Q: How does a small helical binder cover a patch where greasy side chains lie among charged ones, without burying a charge that has no partner?

A: That is the problem posed by this target, a PIN domain-containing protein from Cyclobacteriaceae. The structures and outcomes here are all computed, not measured.

Q: These are the sequences.

Target: MIVPDTNIWIEFFKQSDHITPQIKDLLKHRQIATLEPIFSELIYGVRTNDEKEIVLSYWRILPKLNFSLLKAAEFANSNNYLNLGIGLIDAVIIEPVISNNLKLWTLDKKISRVVDAQFLY

Starting binder: MIEDASDYLSDEDFVELFELLGDTYQLAYKIREKRKNGEPIDPDEEERLPRLKRKASKLFKKFKRKKEQQ

Co-folded model of the target and the binder:
């Protein structure tokens, strides 16, 4: 299963020619999972009630990973994410993807340089 | 530890709902950006948005009914 990060979802919502076909293919095979921190960032950024309702609808139907703030913080500390410029919210996304042996889909090069290739899409 | 609500929809209904939500968001976003920039809204787009929302709502209610039967 693949976990698109917040920026991938934003590009999908903007009708990116590159991202949209890949999302549709993964969806057809039920290969998309998500996390509450990702959809919290999306909700924080919406500007209209219509956009909010749609983001919440996706949240209700998508497979979701569980996560722990303290477990993610300990993981980030052990991997020196602070000095690598990786924030706590990114760690809360990264840790459950790794611990569930899934793949993170990200446009952030800081993340993709730090996370082992086996956990990247 | 993956929570999955998709067990209550057929694969066809799940894909249809996902695509419809995407089409609806993308149209709502386009209309919002036009209003922000002072651009005129295409009458076809303005009429299409509530139609997409109704269609998505109908399919989403089918999902809720199946979930409640479980």
């Amino acid at each position: 299963m693949i976990v698109p990060d917040t920026n991938i979802w934003i590009e999908f919502f903007k009708q990116s020619d590159h991202i949209t076909p890949q999302i549709k293919d993964l969806l057809k095979h039920r290969q998309i999972a998500t996390l509450e921190p990702i959809f919290s960032e999306l909700i924080y950024g919406v500007r209209t009630n219509d956009e909010k309702e749609i983001v919440l609808s996706y949240w209700r139907i998508l497979p979701k990973l569980n996560f722990s703030l303290l477990k993610a913080a300990e993981f980030a500390n052990s991997n020196n994410y602070l000095n690598l410029g990786i924030g706590l919210i990114d760690a809360v996304i990264i840790e459950p993807v790794i611990s569930n042996n899934l793949k993170l889909w990200t446009l952030d090069k800081k993340i993709s340089r730090v996370v082992d290739a086996q956990f990247l899409y | 530890m993956i929570e999955d609500a998709s067990d209550y929809l057929s694969d066809e209904d799940f894909v249809e709902l996902f695509e419809l939500l995407g089409d609806t968001y993308q149209l709502a976003y386009k209309i919002r950006e036009k209003r922000k920039n002072g651009e005129p809204i295409d009458p076809d787009e303005e009429e299409r948005l509530p139609r997409l929302k109704r269609k998505a709502s109908k399919l989403f209610k089918k999902f809720k009914r199946k979930k409640e039967q479980q």

How do they fit together?

A: The binder's first helix lays F14, L17, F18, L21 and Y25 across a hydrophobic patch that includes the target's F13, L27, I54, Y58 and I61. The binder's opening loop runs along target residues 63 to 66, and its second helix adds K53 and F60. Charged target residues, including R30, R47, D50 and E51, form the rim.

Q: What does D42A do to the binder?

A: The candidate ranks about level with the start, so the mutation is not kept. Position 42 is in the loop between the helices, where neither aspartate nor alanine has a lasting contact with the target.

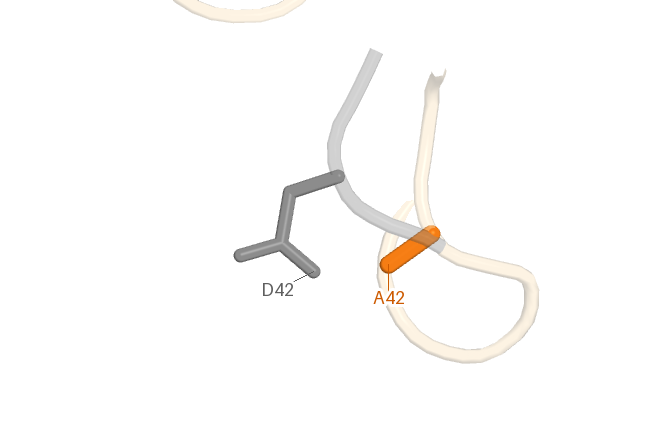
D42A, with no target residue near enough to draw; close-ups show the old side chain in gray, the new one in orange and target residues in blue. Each close-up shows one of several predicted models, with close polar atoms joined by dashes; only those that persist from model to model count as bonds in the text.

Q: And F18W, in the first helix?

A: The ranking hardly moves, and the start stands. Phenylalanine touches the target's W9, F12, I23, L27, Y58 and L62. Tryptophan keeps L27, Y58 and L62 and adds I61, but gives up the others and a backbone hydrogen bond to Y58. Binder V15 gains target K28 while binder F14 loses L27 and I61, so gains and losses may cancel.

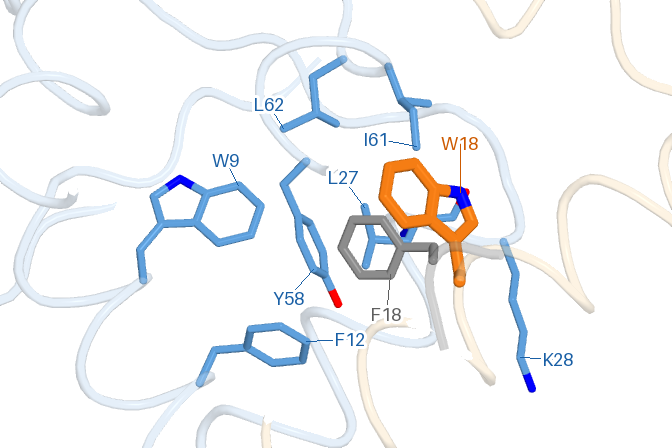
F18W with target W9, F12, L27, K28, Y58, I61 and L62.

Q: How does Y29R fare?

A: It ranks higher and becomes the best design so far. Farther along the first helix, arginine lies against the target's K14 just as tyrosine does, and binder Q26 loses a hydrogen bond to the backbone of target F12. These contacts don't explain the gain.

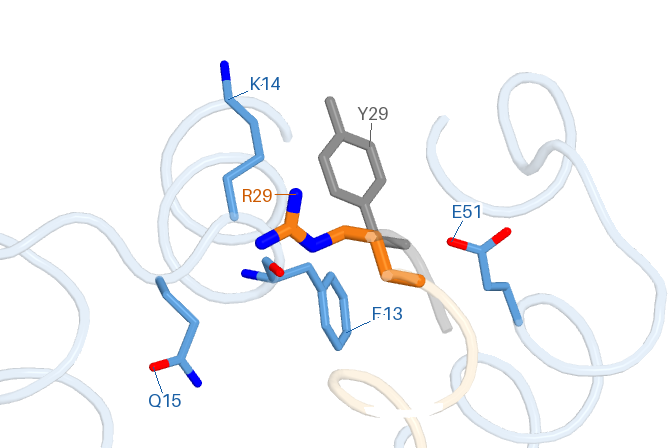
Y29R with target F13, K14, Q15 and E51.

Q: What about A28P next door?

A: It underperforms in silico and is dropped. Alanine only grazes the target's D50, E51 and I54, but with proline the binder cannot be placed reliably. Proline lacks the backbone NH needed for helical hydrogen bonding, so it probably distorts the main binding helix.

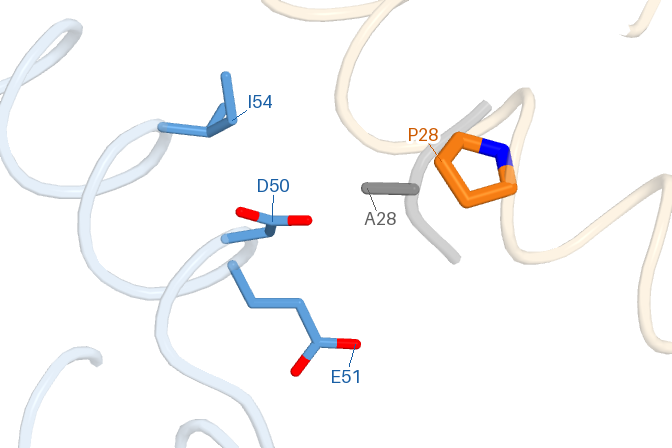
A28P with target D50, E51 and I54.

Q: What happens with L21A?

A: This candidate ranks far lower and is discarded. Leucine, midway along the first helix, rests against the target's S57 and Y58. With alanine, no dependable arrangement of the complex emerges. A methyl group likely leaves a hollow at the center of the interface.

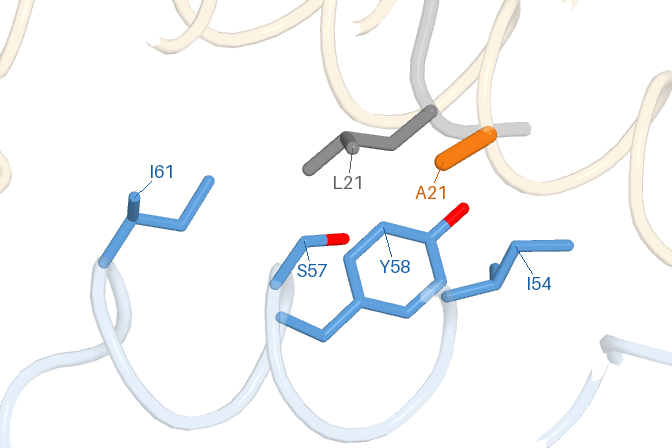
L21A with target I54, S57, Y58 and I61.

Q: And M1P, E19S, L21F and F60L together?

A: The set ranks worse, and none of it is kept. At the binder's tip, proline loses methionine's backbone hydrogen bond with target N66. Position 19 has no lasting target contact either way. F21 retains the target's S57 and Y58 and adds I61, while L60 retains R60 and I61 but loses S57. The lost hydrogen bond may matter, but no mutation is isolated.

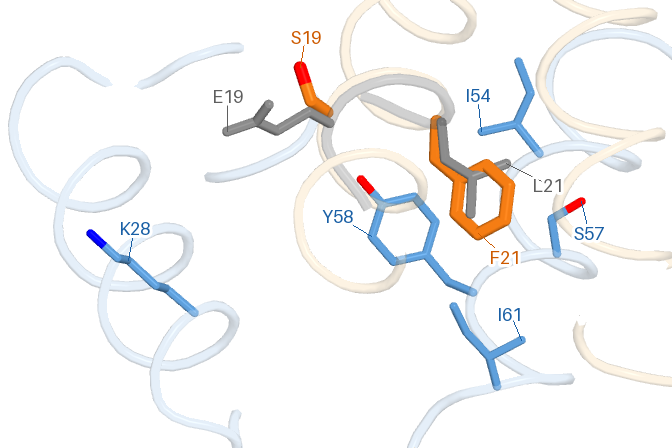
L21F and E19S with target K28, I54, S57, Y58 and I61.

Q: What comes of L9I, T24Y, R32E and F60A?

A: They rank far below the best design so far and are set aside. Before the change, the backbone of binder L9 hydrogen-bonds to target R30, T24 touches target I54, R32 forms a salt bridge with target E51, and F60 covers target S57, R60 and I61. Afterward, the binder's position is uncertain. Putting glutamate beside E51 and removing a ring are both plausible causes.

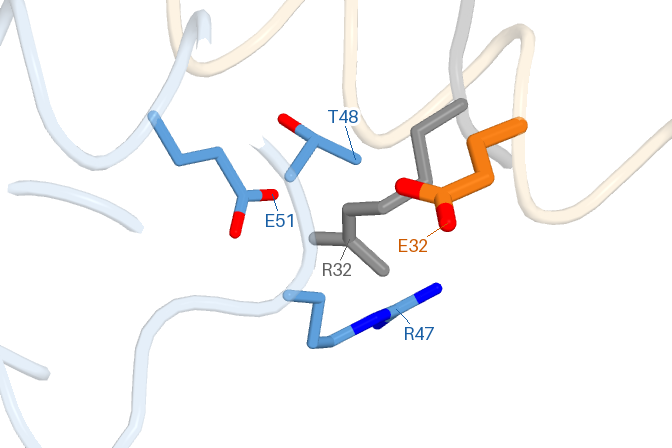
R32E with target R47, T48 and E51.

Q: Does A5D in the opening loop change anything?

A: The ranking is essentially unchanged, so alanine stays. Alanine touches the target's I61, whereas aspartate only brushes R60. Binder D7 gains a salt bridge with target R30, perhaps offsetting the lost packing.

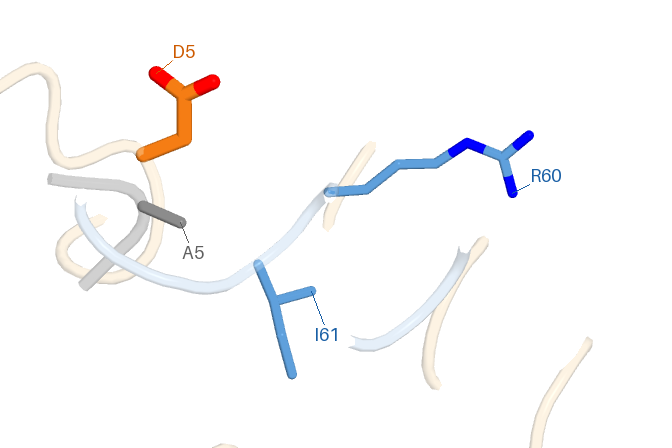
A5D with target R60 and I61.

Q: How about A28L?

A: It outperforms the best design so far in silico and is carried forward. Leucine settles against the target's D50 and E51, which alanine hardly reaches. Backbone hydrogen bonds also shift: binder A5 gains one with target I61, and binder M1 loses one with N66. Charged residues have carbon stems to lean on, and leucine probably uses them while preserving the helix as proline cannot.

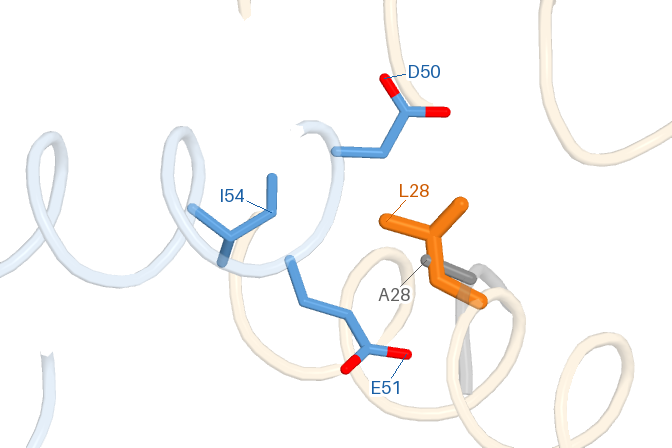
A28L with target D50, E51 and I54.

Q: What does F18M do?

A: The candidate ranks better, and methionine is kept. It retains the target's L27 and Y58, including the backbone hydrogen bond, and adds I61, while losing W9, F12, I23 and L62. A flexible chain may fit this patch more comfortably than either ring, though the contacts alone don't establish that.

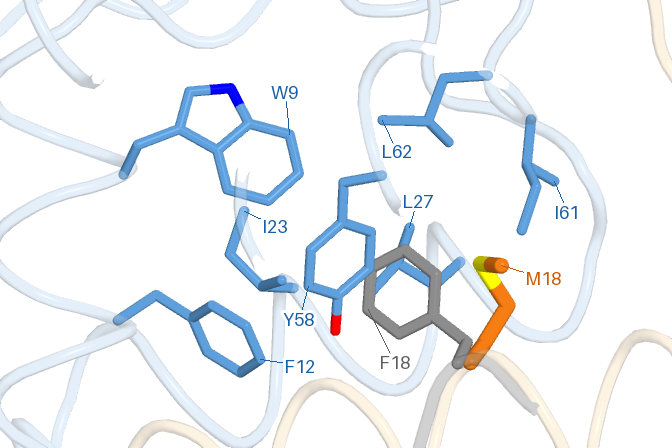
F18M with target W9, F12, I23, L27, Y58, I61 and L62.

Q: And F63W, on the second helix?

A: It ranks higher, giving a new best design so far. Phenylalanine touches only the target's I61, while tryptophan spans R60 as well. Binder S6 also gains a backbone hydrogen bond with I61. The broad indole ring likely suits the arginine's long side chain and the isoleucine beside it.

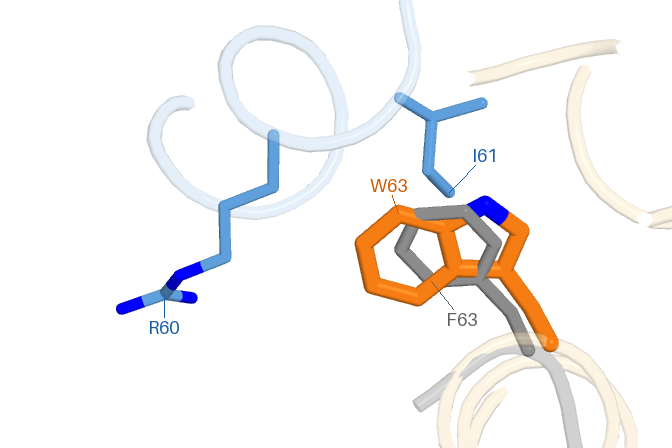
F63W with target R60 and I61.

Q: What does A5D do in this background?

A: Here it ranks better and is retained. Alanine now only skims the target's R60 and I61, and aspartate skims those and K64. A negative charge may suit these basic neighbors, and alanine now has less packing to lose, but no salt bridge appears. A mutation's effect can depend on the rest of the design.

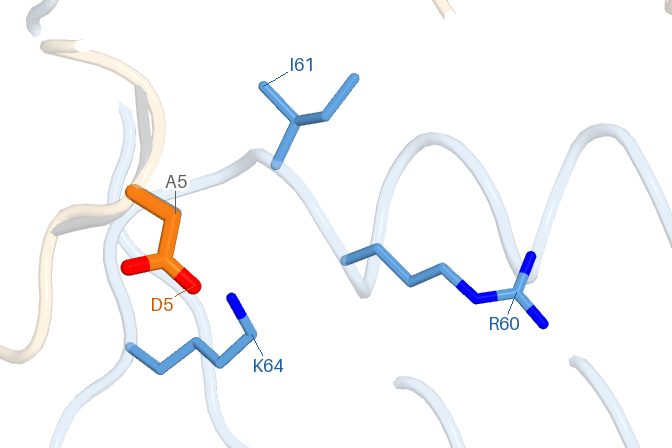
A5D with target R60, I61 and K64.

Q: What about L9K, L21A, R32E and K53Y together?

A: The combination ranks far worse and is dropped. Beforehand, binder L9 hydrogen-bonds through its backbone to target R30, L21 lies against target I54, S57 and Y58, and R32 and K53 pair with target E51 and D50, respectively. The mutant has no trustworthy placement. L21A is very costly alone, so it could account for this, although neither salt bridge can form as before.

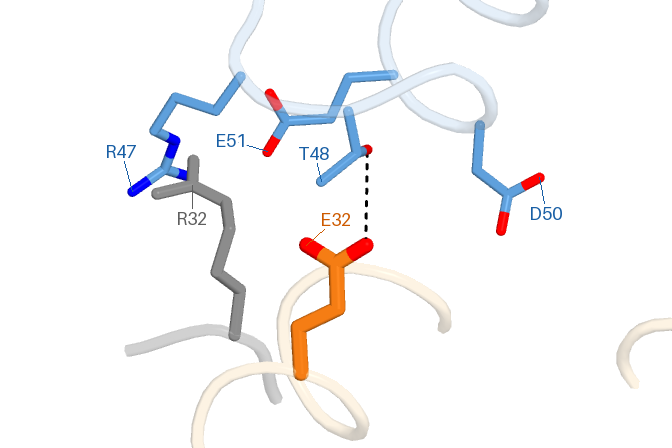
R32E with target R47, T48, D50 and E51.

Q: How does F60M compare?

A: It ranks about the same, and phenylalanine remains. Both side chains reach from the second helix to the target's S57, R60 and I61, suggesting that a long nonpolar chain can stand in for the ring.

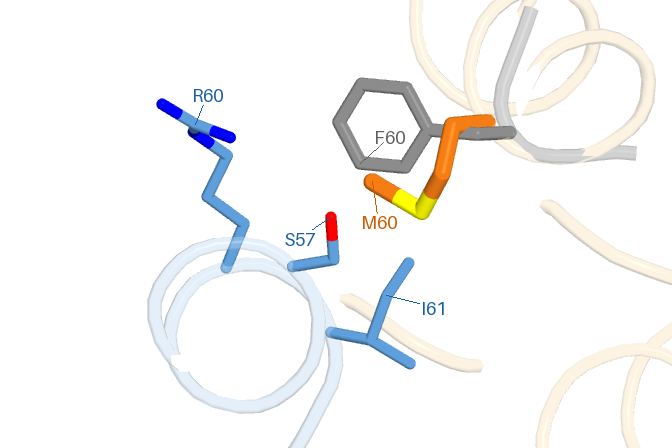
F60M with target S57, R60 and I61.

Q: And W63Y?

A: Tyrosine ranks lower, so tryptophan stays. It keeps the target's I61 and hydrogen-bonds to the backbone of R60, but no longer lies against that arginine. Binder S6 loses its packing with I61, and binder D7 its salt bridge with target R30. As with phenylalanine, the smaller ring seems to cover too little.

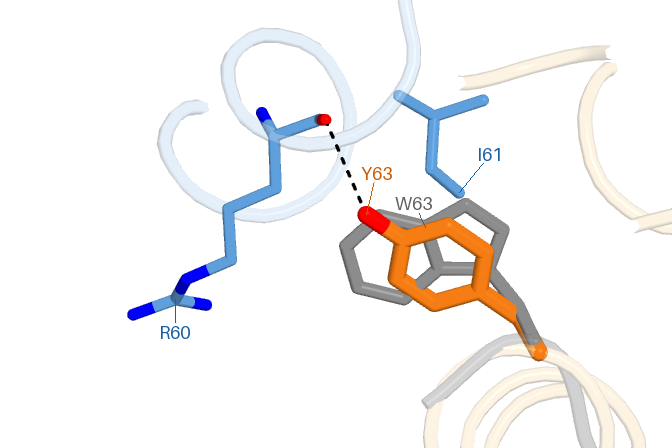
W63Y with target R60 and I61.

Q: What happens with E3Q?

A: There is no real change in rank, and glutamate is left in place. This loop residue hydrogen-bonds to the target's K64 backbone to backbone, which glutamine does equally well.

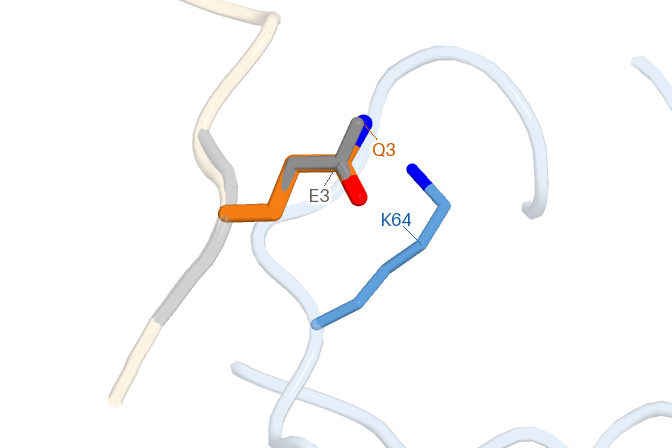
E3Q with target K64.

Q: And Y25F?

A: It roughly ties with the best design so far and is not adopted. Either ring on the first helix nestles among the target's F13, E51, I54 and V55, so the hydroxyl appears dispensable.

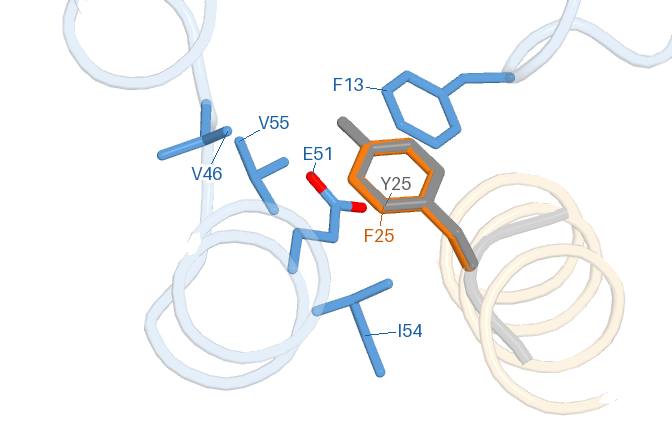
Y25F with target F13, V46, E51, I54 and V55.

Q: What does D23W do?

A: The rank holds about steady, and aspartate is retained. The mutation trades a salt bridge from the first helix to the target's K24 for a glancing touch. That exposed charge pair may contribute little.

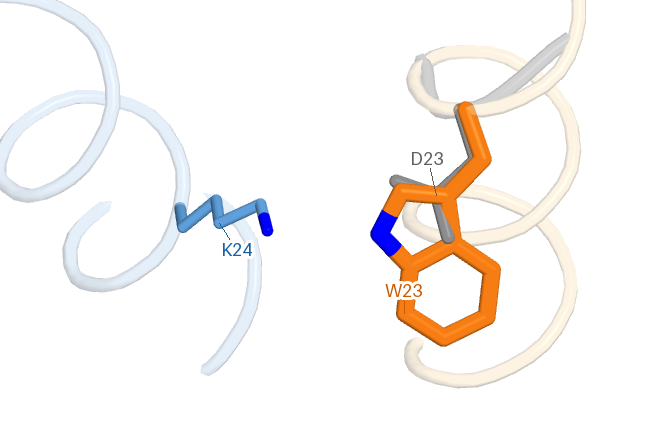
D23W with target K24.

Q: How do D7R, Y25F, Q26Y and L28V fare together?

A: The candidate outperforms the best design so far in silico, and all four are kept. R7 loses aspartate's salt bridge with target R30, and F25 preserves tyrosine's contacts. Y26 lies along the target's K14 and Q15, replacing glutamine's contacts with F13 and Q15 and its hydrogen bond to the F12 backbone. V28 keeps target D50 but loses E51. Elsewhere, binder F14 regains target L27, and binder R29 moves from target K14 toward R47. Y25F alone is neutral, but the gain cannot be assigned to any one mutation.

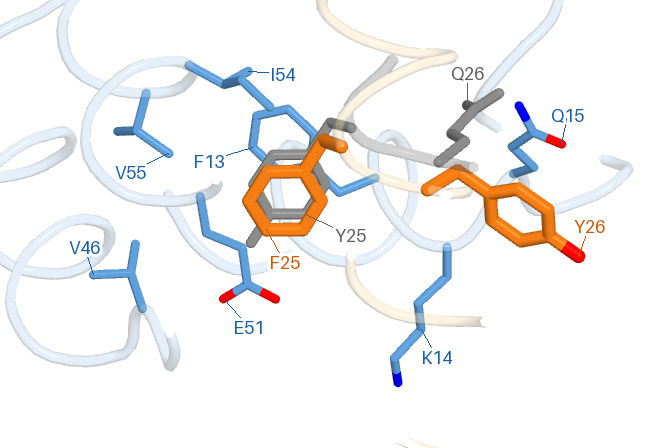
Y25F and Q26Y with target F13, K14, Q15, V46, E51, I54 and V55.

Q: Which design is best overall?

A: That one, which ranks far higher than the start and has a confidently predicted interface. It carries A5D, D7R, F18M, Y25F, Q26Y, A28V, Y29R and F63W.

Final binder: MIEDDSRYLSDEDFVELMELLGDTFYLVRKIREKRKNGEPIDPDEEERLPRLKRKASKLFKKWKRKKEQQ

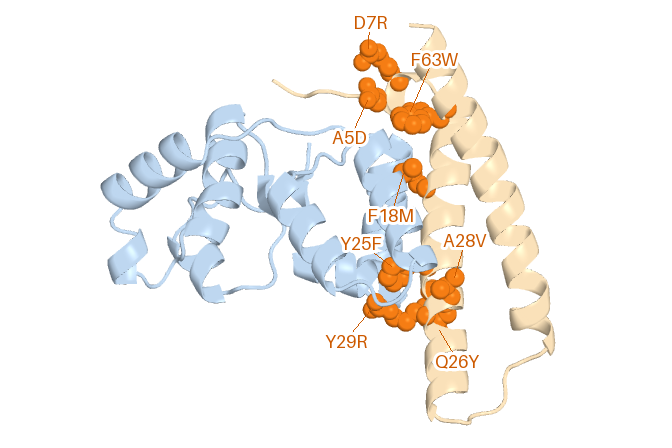
The final complex, with the target pale blue, the binder pale orange and side chains that differ from the start as orange spheres.

Q: What does this target want from a binder?

A: The predictions favor an unbroken helix with a hydrophobic face, made of binder F14, L17, M18, L21 and F25, against the target's F13, L27, I54, Y58 and I61. They favor leucine over alanine at 21 and methionine over phenylalanine or tryptophan at 18, with either phenylalanine or tyrosine at 25. Leucine improves on alanine at 28, while valine there and tyrosine at 26 have support only as part of a group. On the second helix, tryptophan is preferred at 63, over target R60 and I61, and phenylalanine or methionine serves at 60.

At the rim, the best model pairs binder D11, R29, E33 and K53 with target R30, E51, R47 and D50, respectively. The opening loop holds target R30, I61 and K64 largely through backbone hydrogen bonds, and aspartate at 5 helps in the later background.

The predictions argue against proline at 28, alanine at 21 and a smaller ring at 63. Glutamate at 32, near target E51, is also suspect, although it appears only alongside other mutations.